Student: What is the starting design, and how does it sit on its target?

Tutor: It is a nanobody against a cupin type-2 domain-containing protein from Actinomycetes. Structures and binding outcomes here are all computed, and no experiment supports them.

Student: The target sequence is MVRWEQYGLGATMPFQAMWYSVPPGDESPIDQHPELELSIVVAGTAHVLAGGTEIEVPHGNAFLLDSSEAHVVQNRSADEVLTVFSAYWYPEAAAAAAGALAQQAAGPALTVTAGHD

The starting nanobody, numbered sequentially along its chain, is QVQLVESGGGLVQAGDSLRVSCAGSGFTFINYAMGWFRQAPGKEREFVASITGSGLANYADSVRGRFTISRDNAESMMYLQMNSLKPEDTAVYYCAAREKGIGGYYAPESYKYWGQGTQVTVSS

Predicted structure:
């Protein structure tokens, strides 16, 4: 788990971060959590299953998972390890940070990009 | 506590199809990757196929294209559909379960739980 110090955002912005690896032909735990998740593919290619949809995320790209969205990340490669960096935060914390800048009403506005997640 | 029980083995002729099943109990089925291994007399147990909780399948080269692994997480069942059977497929078939991310899907030592096996015999 990697913690980030806040810069330029005022109050402390608590979030958690981690690195994980998925061996060839394997997958992450099937997971669901209240935190929003931003994940960056550092090496390999992720196949992300969420909400009955599937997206392919090559290295150097990212995916965002909505609050409480059930998901799993597959590594379909026969020989490459998938490495992912993930950051997690509560929607309330995101709303508080955005409120310092001009926050709107809570709700589905926190949903990002189709196909994920 | 944890149990894996295979069924559906039998005697068939070369070219026939057969489906073997594995019933799991005593653990949260979807959280485990499942596998089929087989052992012929006088030989070491070998990998046949595996499937993750979300349905990602892997196959030994000797069975790819002929065998299909599947799972039904709601019923805690795993299946192996074996088509175009050959005498070389004759073995005891074992169901196994492993925690994800530990060892390799092909390695028997990576699997924590094992069934008793079901005999498949393919006559020429």
């Amino acid at each position: 788990m990697v913690r980030w110090e806040q810069y330029g955002l005022g109050a402390t912005m608590p979030f958690q971060a981690m690195w994980y690896s998925v061996p060839p032909g394997d997958e992450s735990p099937i997971d669901q959590h209240p935190e929003l998740e931003l994940s960056i593919v550092v090496a390999g290619t992720a196949h992300v299953l969420a909400g009955g949809t599937e997206i392919e995320v090559p290295h150097g790209n990212a995916f965002l998972l909505d609050s409480s969205e059930a998901h799993v990340v597959q590594n379909r490669s026969a020989d490459e390890v998938l490495t992912v960096f993930s950051a997690y935060w509560y929607p309330e914390a995101a709303a508080a940070a955005a409120g310092a800048l001009a926050q709107q009403a809570a709700g589905p506005a926190l949903t990002v990009t189709a196909g994920h997640d | 506590q944890v149990q894996l029980v295979e069924s559906g083995g039998g005697l068939v002729q070369a070219g026939d199809s057969l489906r073997v099943s594995c019933a799991g109990s005593g653990f949260t089925f979807i959280n485990y990757a499942m596998g089929w291994f087989r052992q012929a007399p006088g030989k070491e147990r070998e990998f046949v196929a595996s499937i993750t909780g979300s349905g990602l399948a892997n196959y030994a080269d000797s069975v790819r294209g002929r065998f299909t692994i599947s799972r039904d997480n709601a019923e805690s069942m795993m299946y192996l559909q074996m088509n175009s059977l050959k005498p070389e497929d004759t073995a005891v078939y074992y169901c196994a379960a492993r925690e994800k991310g530990i060892g390799g899907y092909y390695a028997p030592e990576s699997y924590k739980y094992w069934g008793q096996g079901t005999q498949v015999t393919v006559s020429s």

Which parts meet?

Tutor: The site centres on the target's strand residues G25, D26 and E27. The binder's CDR2 lies along them through T52, G53, S54, L56 and N58, also reaching target V72, Q74 and R76. From CDR3, R98 and G101 engage D26, and Y105 rests on G25. In CDR1, binder I30 meets the target's own I30. This design is our first reference, the best so far, on which changes are made.

Student: What happens with S54D/K100Q?

Tutor: Predicted binding is reduced, and the pose shifts. In CDR2, S54 hydrogen-bonds to target E27 and Q74 and lies against V72, whereas D54 only grazes P34. In CDR3, K100 lightly touches target D26, E27, S28 and I30, while Q100 brushes Y90. Aspartate may be repelled by E27, but either change could be responsible.

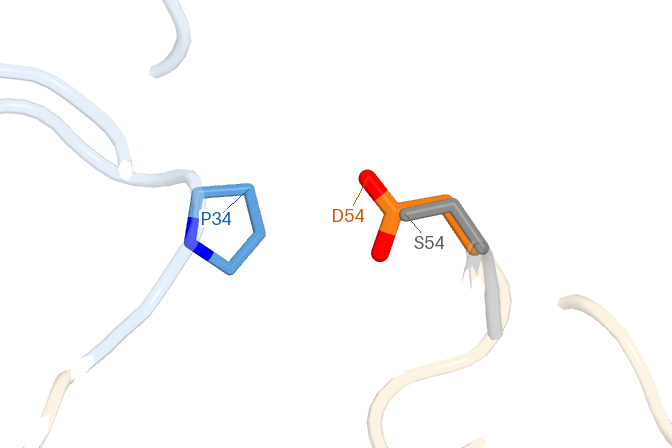
S54D near target P34, with the old binder laid onto the new pose, the old side chain gray, the new one orange and target residues blue. Throughout, dashed lines are the polar contacts of just the one model drawn; the text counts only contacts that most of the models share.

Student: And T52I/S54H?

Tutor: The predicted effect is strongly negative, with no reliable pose. In the reference, T52 of CDR2 fits against target D26 and E27 and hydrogen-bonds to E27. The pair replaces two small hydroxyl side chains with larger ones, which may disrupt the bonding around that glutamate.

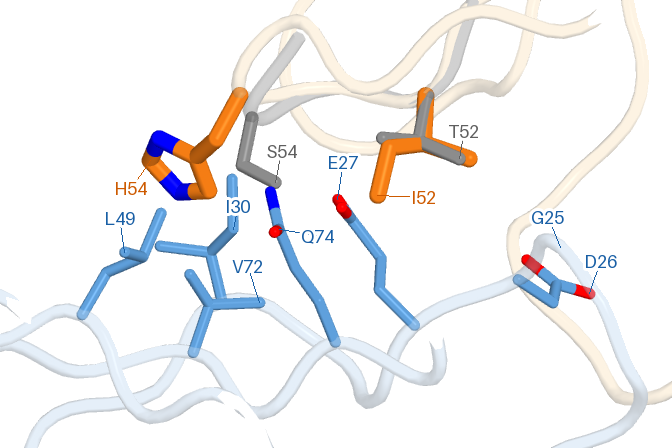
T52I/S54H laid onto the earlier pose, with target D26, E27, V72 and Q74.

Student: What does L56N do, further along CDR2?

Tutor: It reduces predicted binding sharply. L56 nestles against target G25, Q74 and R76, and with asparagine the binder has no dependable placement. A shorter, polar side chain probably cannot replace leucine's nonpolar contact with the backbone and side-chain carbons there.

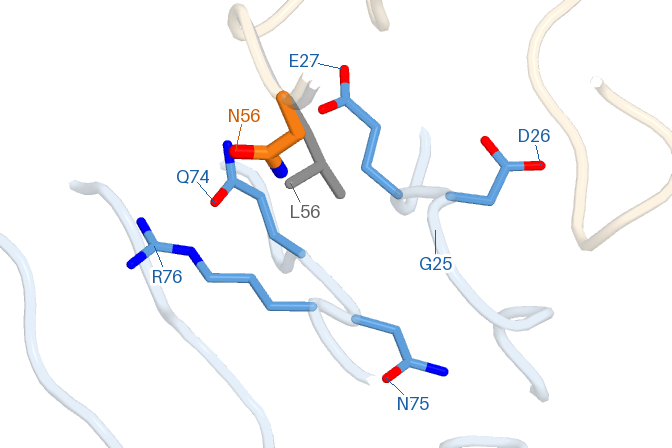
L56N laid onto the earlier pose, with target G25, Q74 and R76.

Student: How about L56I?

Tutor: Predicted binding is greatly reduced here too, and the pose is uncertain. Isoleucine is as large and hydrophobic as leucine but branches nearer the backbone. That suggests the fit against G25, Q74 and R76 depends on shape as well.

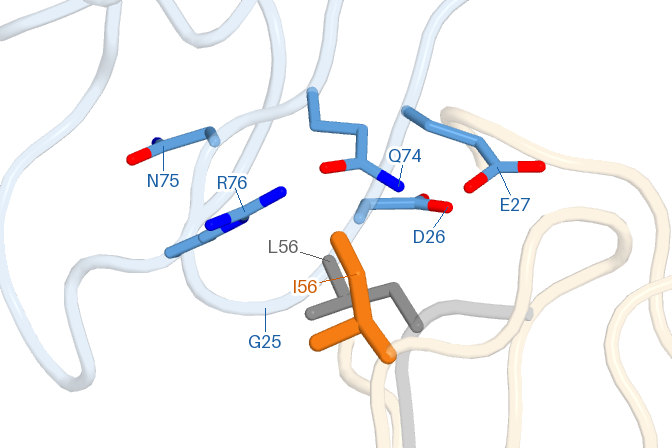
L56I with target G25, Q74 and R76.

Student: What about Y105H in CDR3?

Tutor: Predicted binding is essentially unchanged. Tyrosine rests on target G25, while the smaller histidine ring only skims P24 and G25. This contact seems to tolerate some loosening, but with no clear gain the reference keeps Y105.

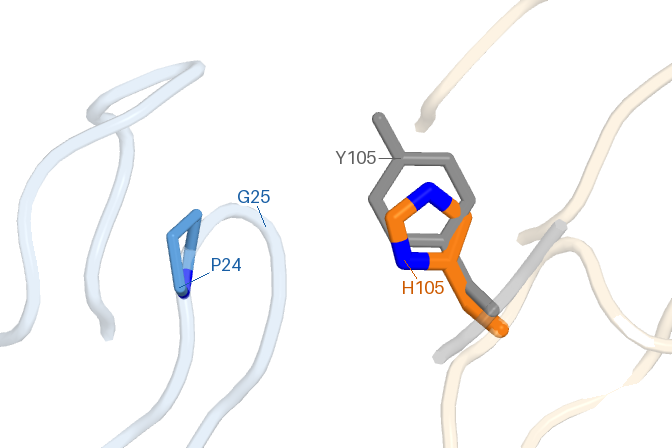
Y105H with target P24 and G25.

Student: How does T52S/R98H fare?

Tutor: Its predicted effect is heavily negative, leaving no trustworthy pose. R98 forms a salt bridge with target D26, which the shorter, mostly neutral histidine is poorly suited to keep. T52 also loses a methyl group beside D26 and E27, so this candidate cannot separate the two effects.

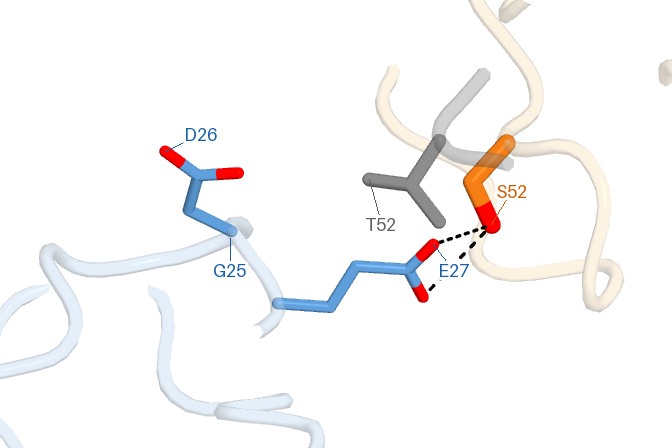
T52S with target G25, D26 and E27.

Student: Then what does T52S do alone?

Tutor: Predicted binding is again much reduced, with no settled pose. Serine retains a hydroxyl that could bond to E27, so threonine's methyl probably matters, by filling space or orienting that hydroxyl. This change is enough to account for the previous result, which therefore says little about R98.

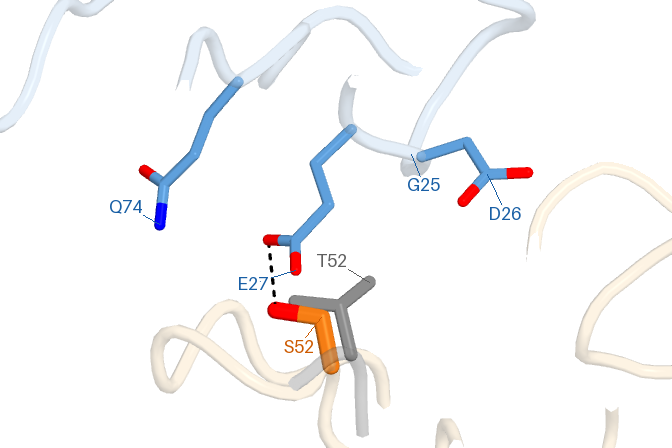
T52S with target G25, D26, E27 and Q74.

Student: And T52V?

Tutor: It has a large negative predicted effect, and the binder cannot be placed reliably. Valine has threonine's shape but no hydroxyl to offer E27. Taken with serine, this suggests that the position needs both the branch and the hydrogen bond.

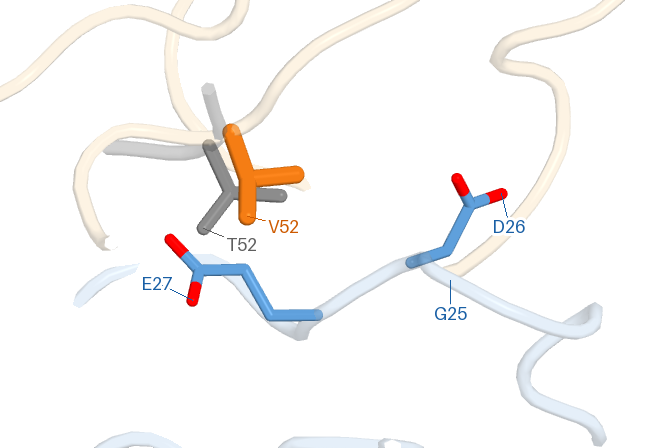
T52V with target G25, D26 and E27.

Student: What comes of S54E/R98F?

Tutor: Predicted binding is severely reduced, and no convincing pose emerges. Glutamate would put a negative charge where S54 bonds to target E27, and phenylalanine cannot form R98's salt bridge with D26. Both look unsuitable for this acidic patch, though their shares are unknown.

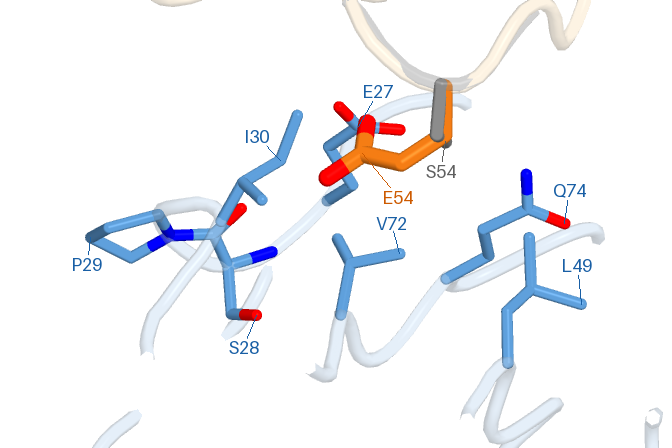
S54E laid onto the earlier pose, with target E27, V72 and Q74.

Student: What if the change is T52Y?

Tutor: The predicted effect is very negative, with the pose left in doubt. Tyrosine has a hydroxyl, but at the far end of a large ring. It probably cannot fit where threonine sits against D26 and bonds to E27.

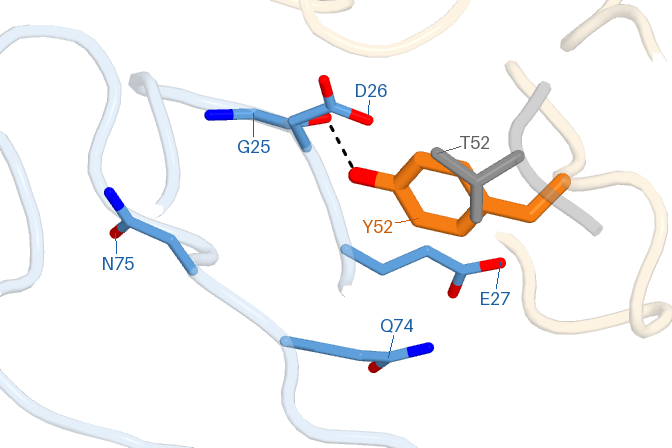
T52Y with target G25, D26 and E27.

Student: How does S54N/N58A turn out?

Tutor: Predicted binding is far below the reference, without a credible pose. Alanine cannot make the hydrogen bond that N58, in CDR2, gives to the backbone of target G25. Asparagine at 54 remains polar but may be too long for serine's bonds to E27 and Q74. Either could explain it.

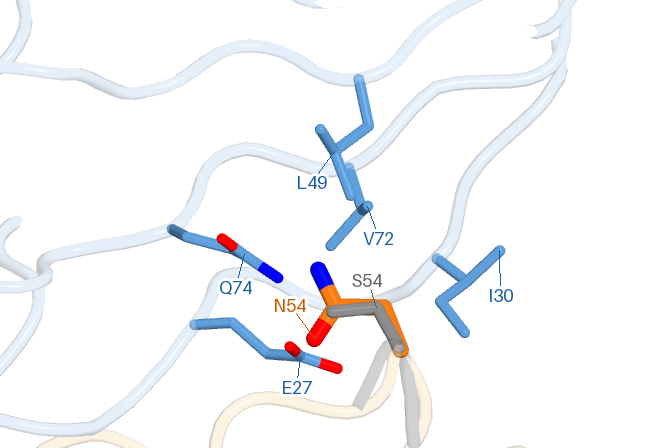
S54N laid onto the earlier pose, with target E27, V72 and Q74.

Student: What does K100S do in CDR3?

Tutor: Predicted binding is improved, and this candidate becomes the reference. Like lysine, serine makes only light contact, now with target D26, E27, S28 and P29. The gains are next door: G101 adds a backbone-to-backbone hydrogen bond with E27, and the backbones of I102 and G103 both bond to D26. Lysine might seem a natural partner for these acids, but it forms no salt bridge, and a shorter side chain plausibly lets the loop settle closer.

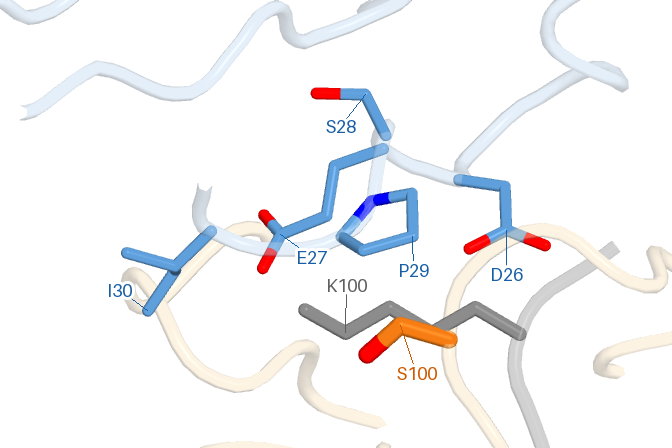
K100S with target D26, E27, S28, P29 and I30.

Student: With S100 in place, what about G101L?

Tutor: It reduces predicted binding. Leucine gains contact with target V22 and keeps the backbone bond to D26, but the one to E27 is lost. Glycine's small size or flexibility may be what allows both bonds, and the added hydrophobic contact does not appear to compensate.

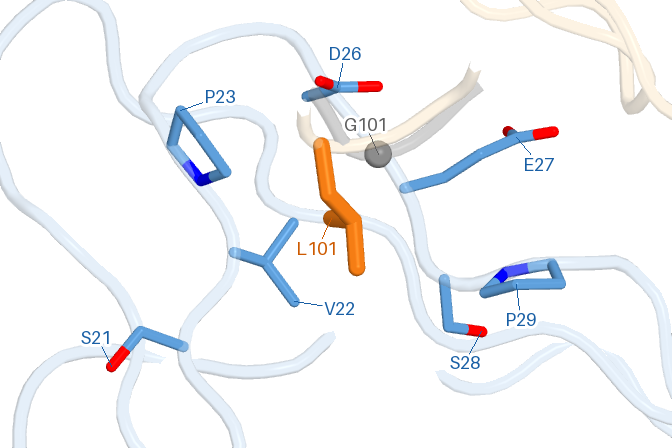
G101L with target V22, D26 and E27.

Student: And G103Y, in the same loop?

Tutor: The predicted effect is negative. G103's backbone bond to target D26 disappears, and tyrosine merely brushes P23. The bonds from G101 to E27 and from I102 to D26 go too, suggesting that the bulky residue disturbs this whole stretch of CDR3.

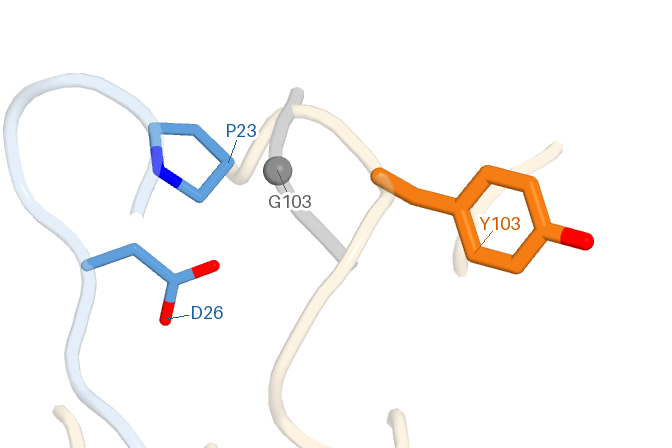
G103Y with target P23 and D26.

Student: What is the outcome for I30N/S54N?

Tutor: Predicted binding is drastically reduced, and the placement is unreliable. Binder I30 makes a hydrophobic contact with target I30, for which asparagine is a poor substitute. S54's bonds to E27 and Q74 are also at stake. S54N appears in an earlier unfavorable pair, but neither candidate isolates it.

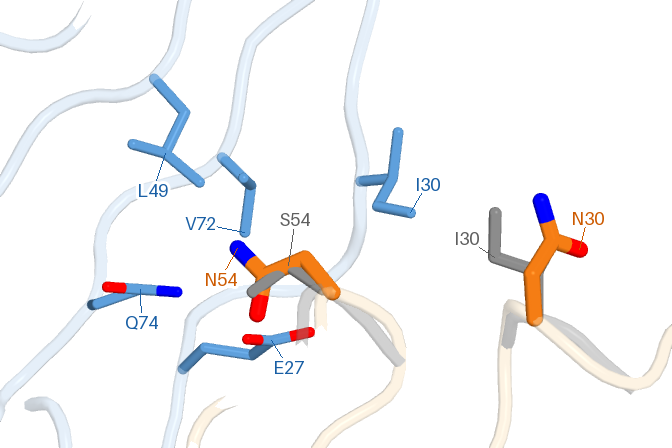
I30N/S54N laid onto the earlier pose, with target E27, I30 and Q74.

Student: What happens with S100N/I102T?

Tutor: Predicted binding is improved, making this the new reference. Where S100 only grazes the target, N100 sits firmly against E27. T102 keeps I102's bond to D26, which runs through the backbone, and L56 gains contact with D26. Asparagine may fill the space better while staying compact, and threonine may suit the polar surroundings, but neither can take the credit alone.

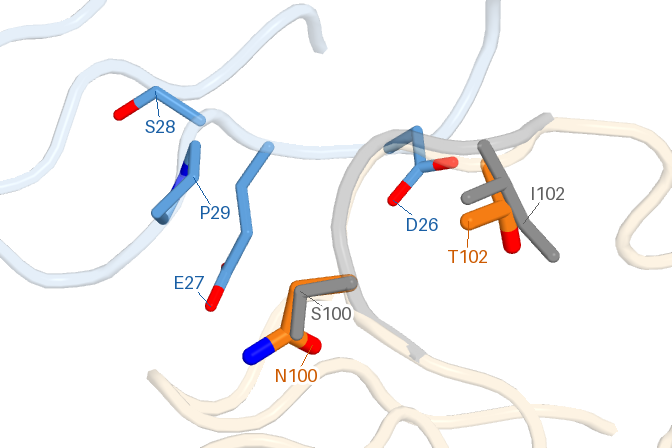
S100N/I102T with target D26, E27, S28 and P29.

Student: Which design is best overall?

Tutor: That one, which differs from the start by K100N/I102T. Its predicted binding is greatly improved over the starting design, and its interface is modelled with confidence.

Its sequence is QVQLVESGGGLVQAGDSLRVSCAGSGFTFINYAMGWFRQAPGKEREFVASITGSGLANYADSVRGRFTISRDNAESMMYLQMNSLKPEDTAVYYCAARENGTGGYYAPESYKYWGQGTQVTVSS

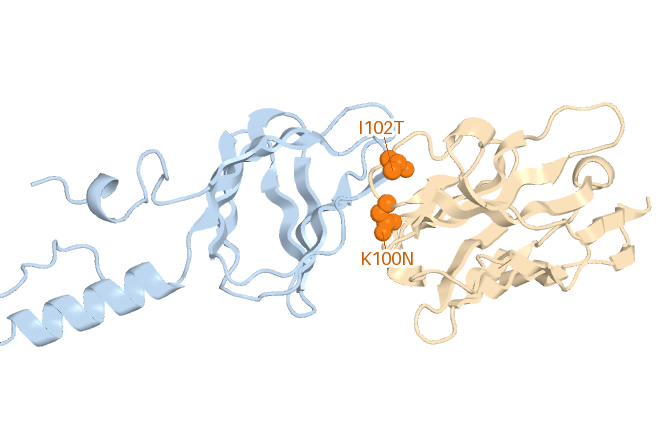
The whole final complex, with the target pale blue, the binder pale orange and the side chains that differ from the start as orange spheres.

Student: So what does this target want from a binder?

Tutor: The predictions favor close hydrogen bonding around target D26 and E27, supported by well-fitted nonpolar contacts. In CDR2 they favor threonine at 52, apparently for both its hydroxyl and its methyl, and leucine at 56 against G25, D26, Q74 and R76. Even close relatives fare poorly at those two positions.

The best design also keeps G53's backbone bond to E27, S54's bonds to E27 and Q74, N58's bond to G25, R98's salt bridge with D26, and binder I30 against target I30. The case for these is less direct, since G53 is never varied and the others change only in pairs.

In CDR3, the predictions favor a compact polar residue at 100 and glycines at 101 and 103, so that the backbone from 101 to 103 can bond to the acidic strand. Position 102 accepts isoleucine or threonine, and 105 tyrosine or histidine. They argue against a long lysine at 100, bulk at 52, 101 or 103, and, more tentatively, larger or acidic side chains at 54.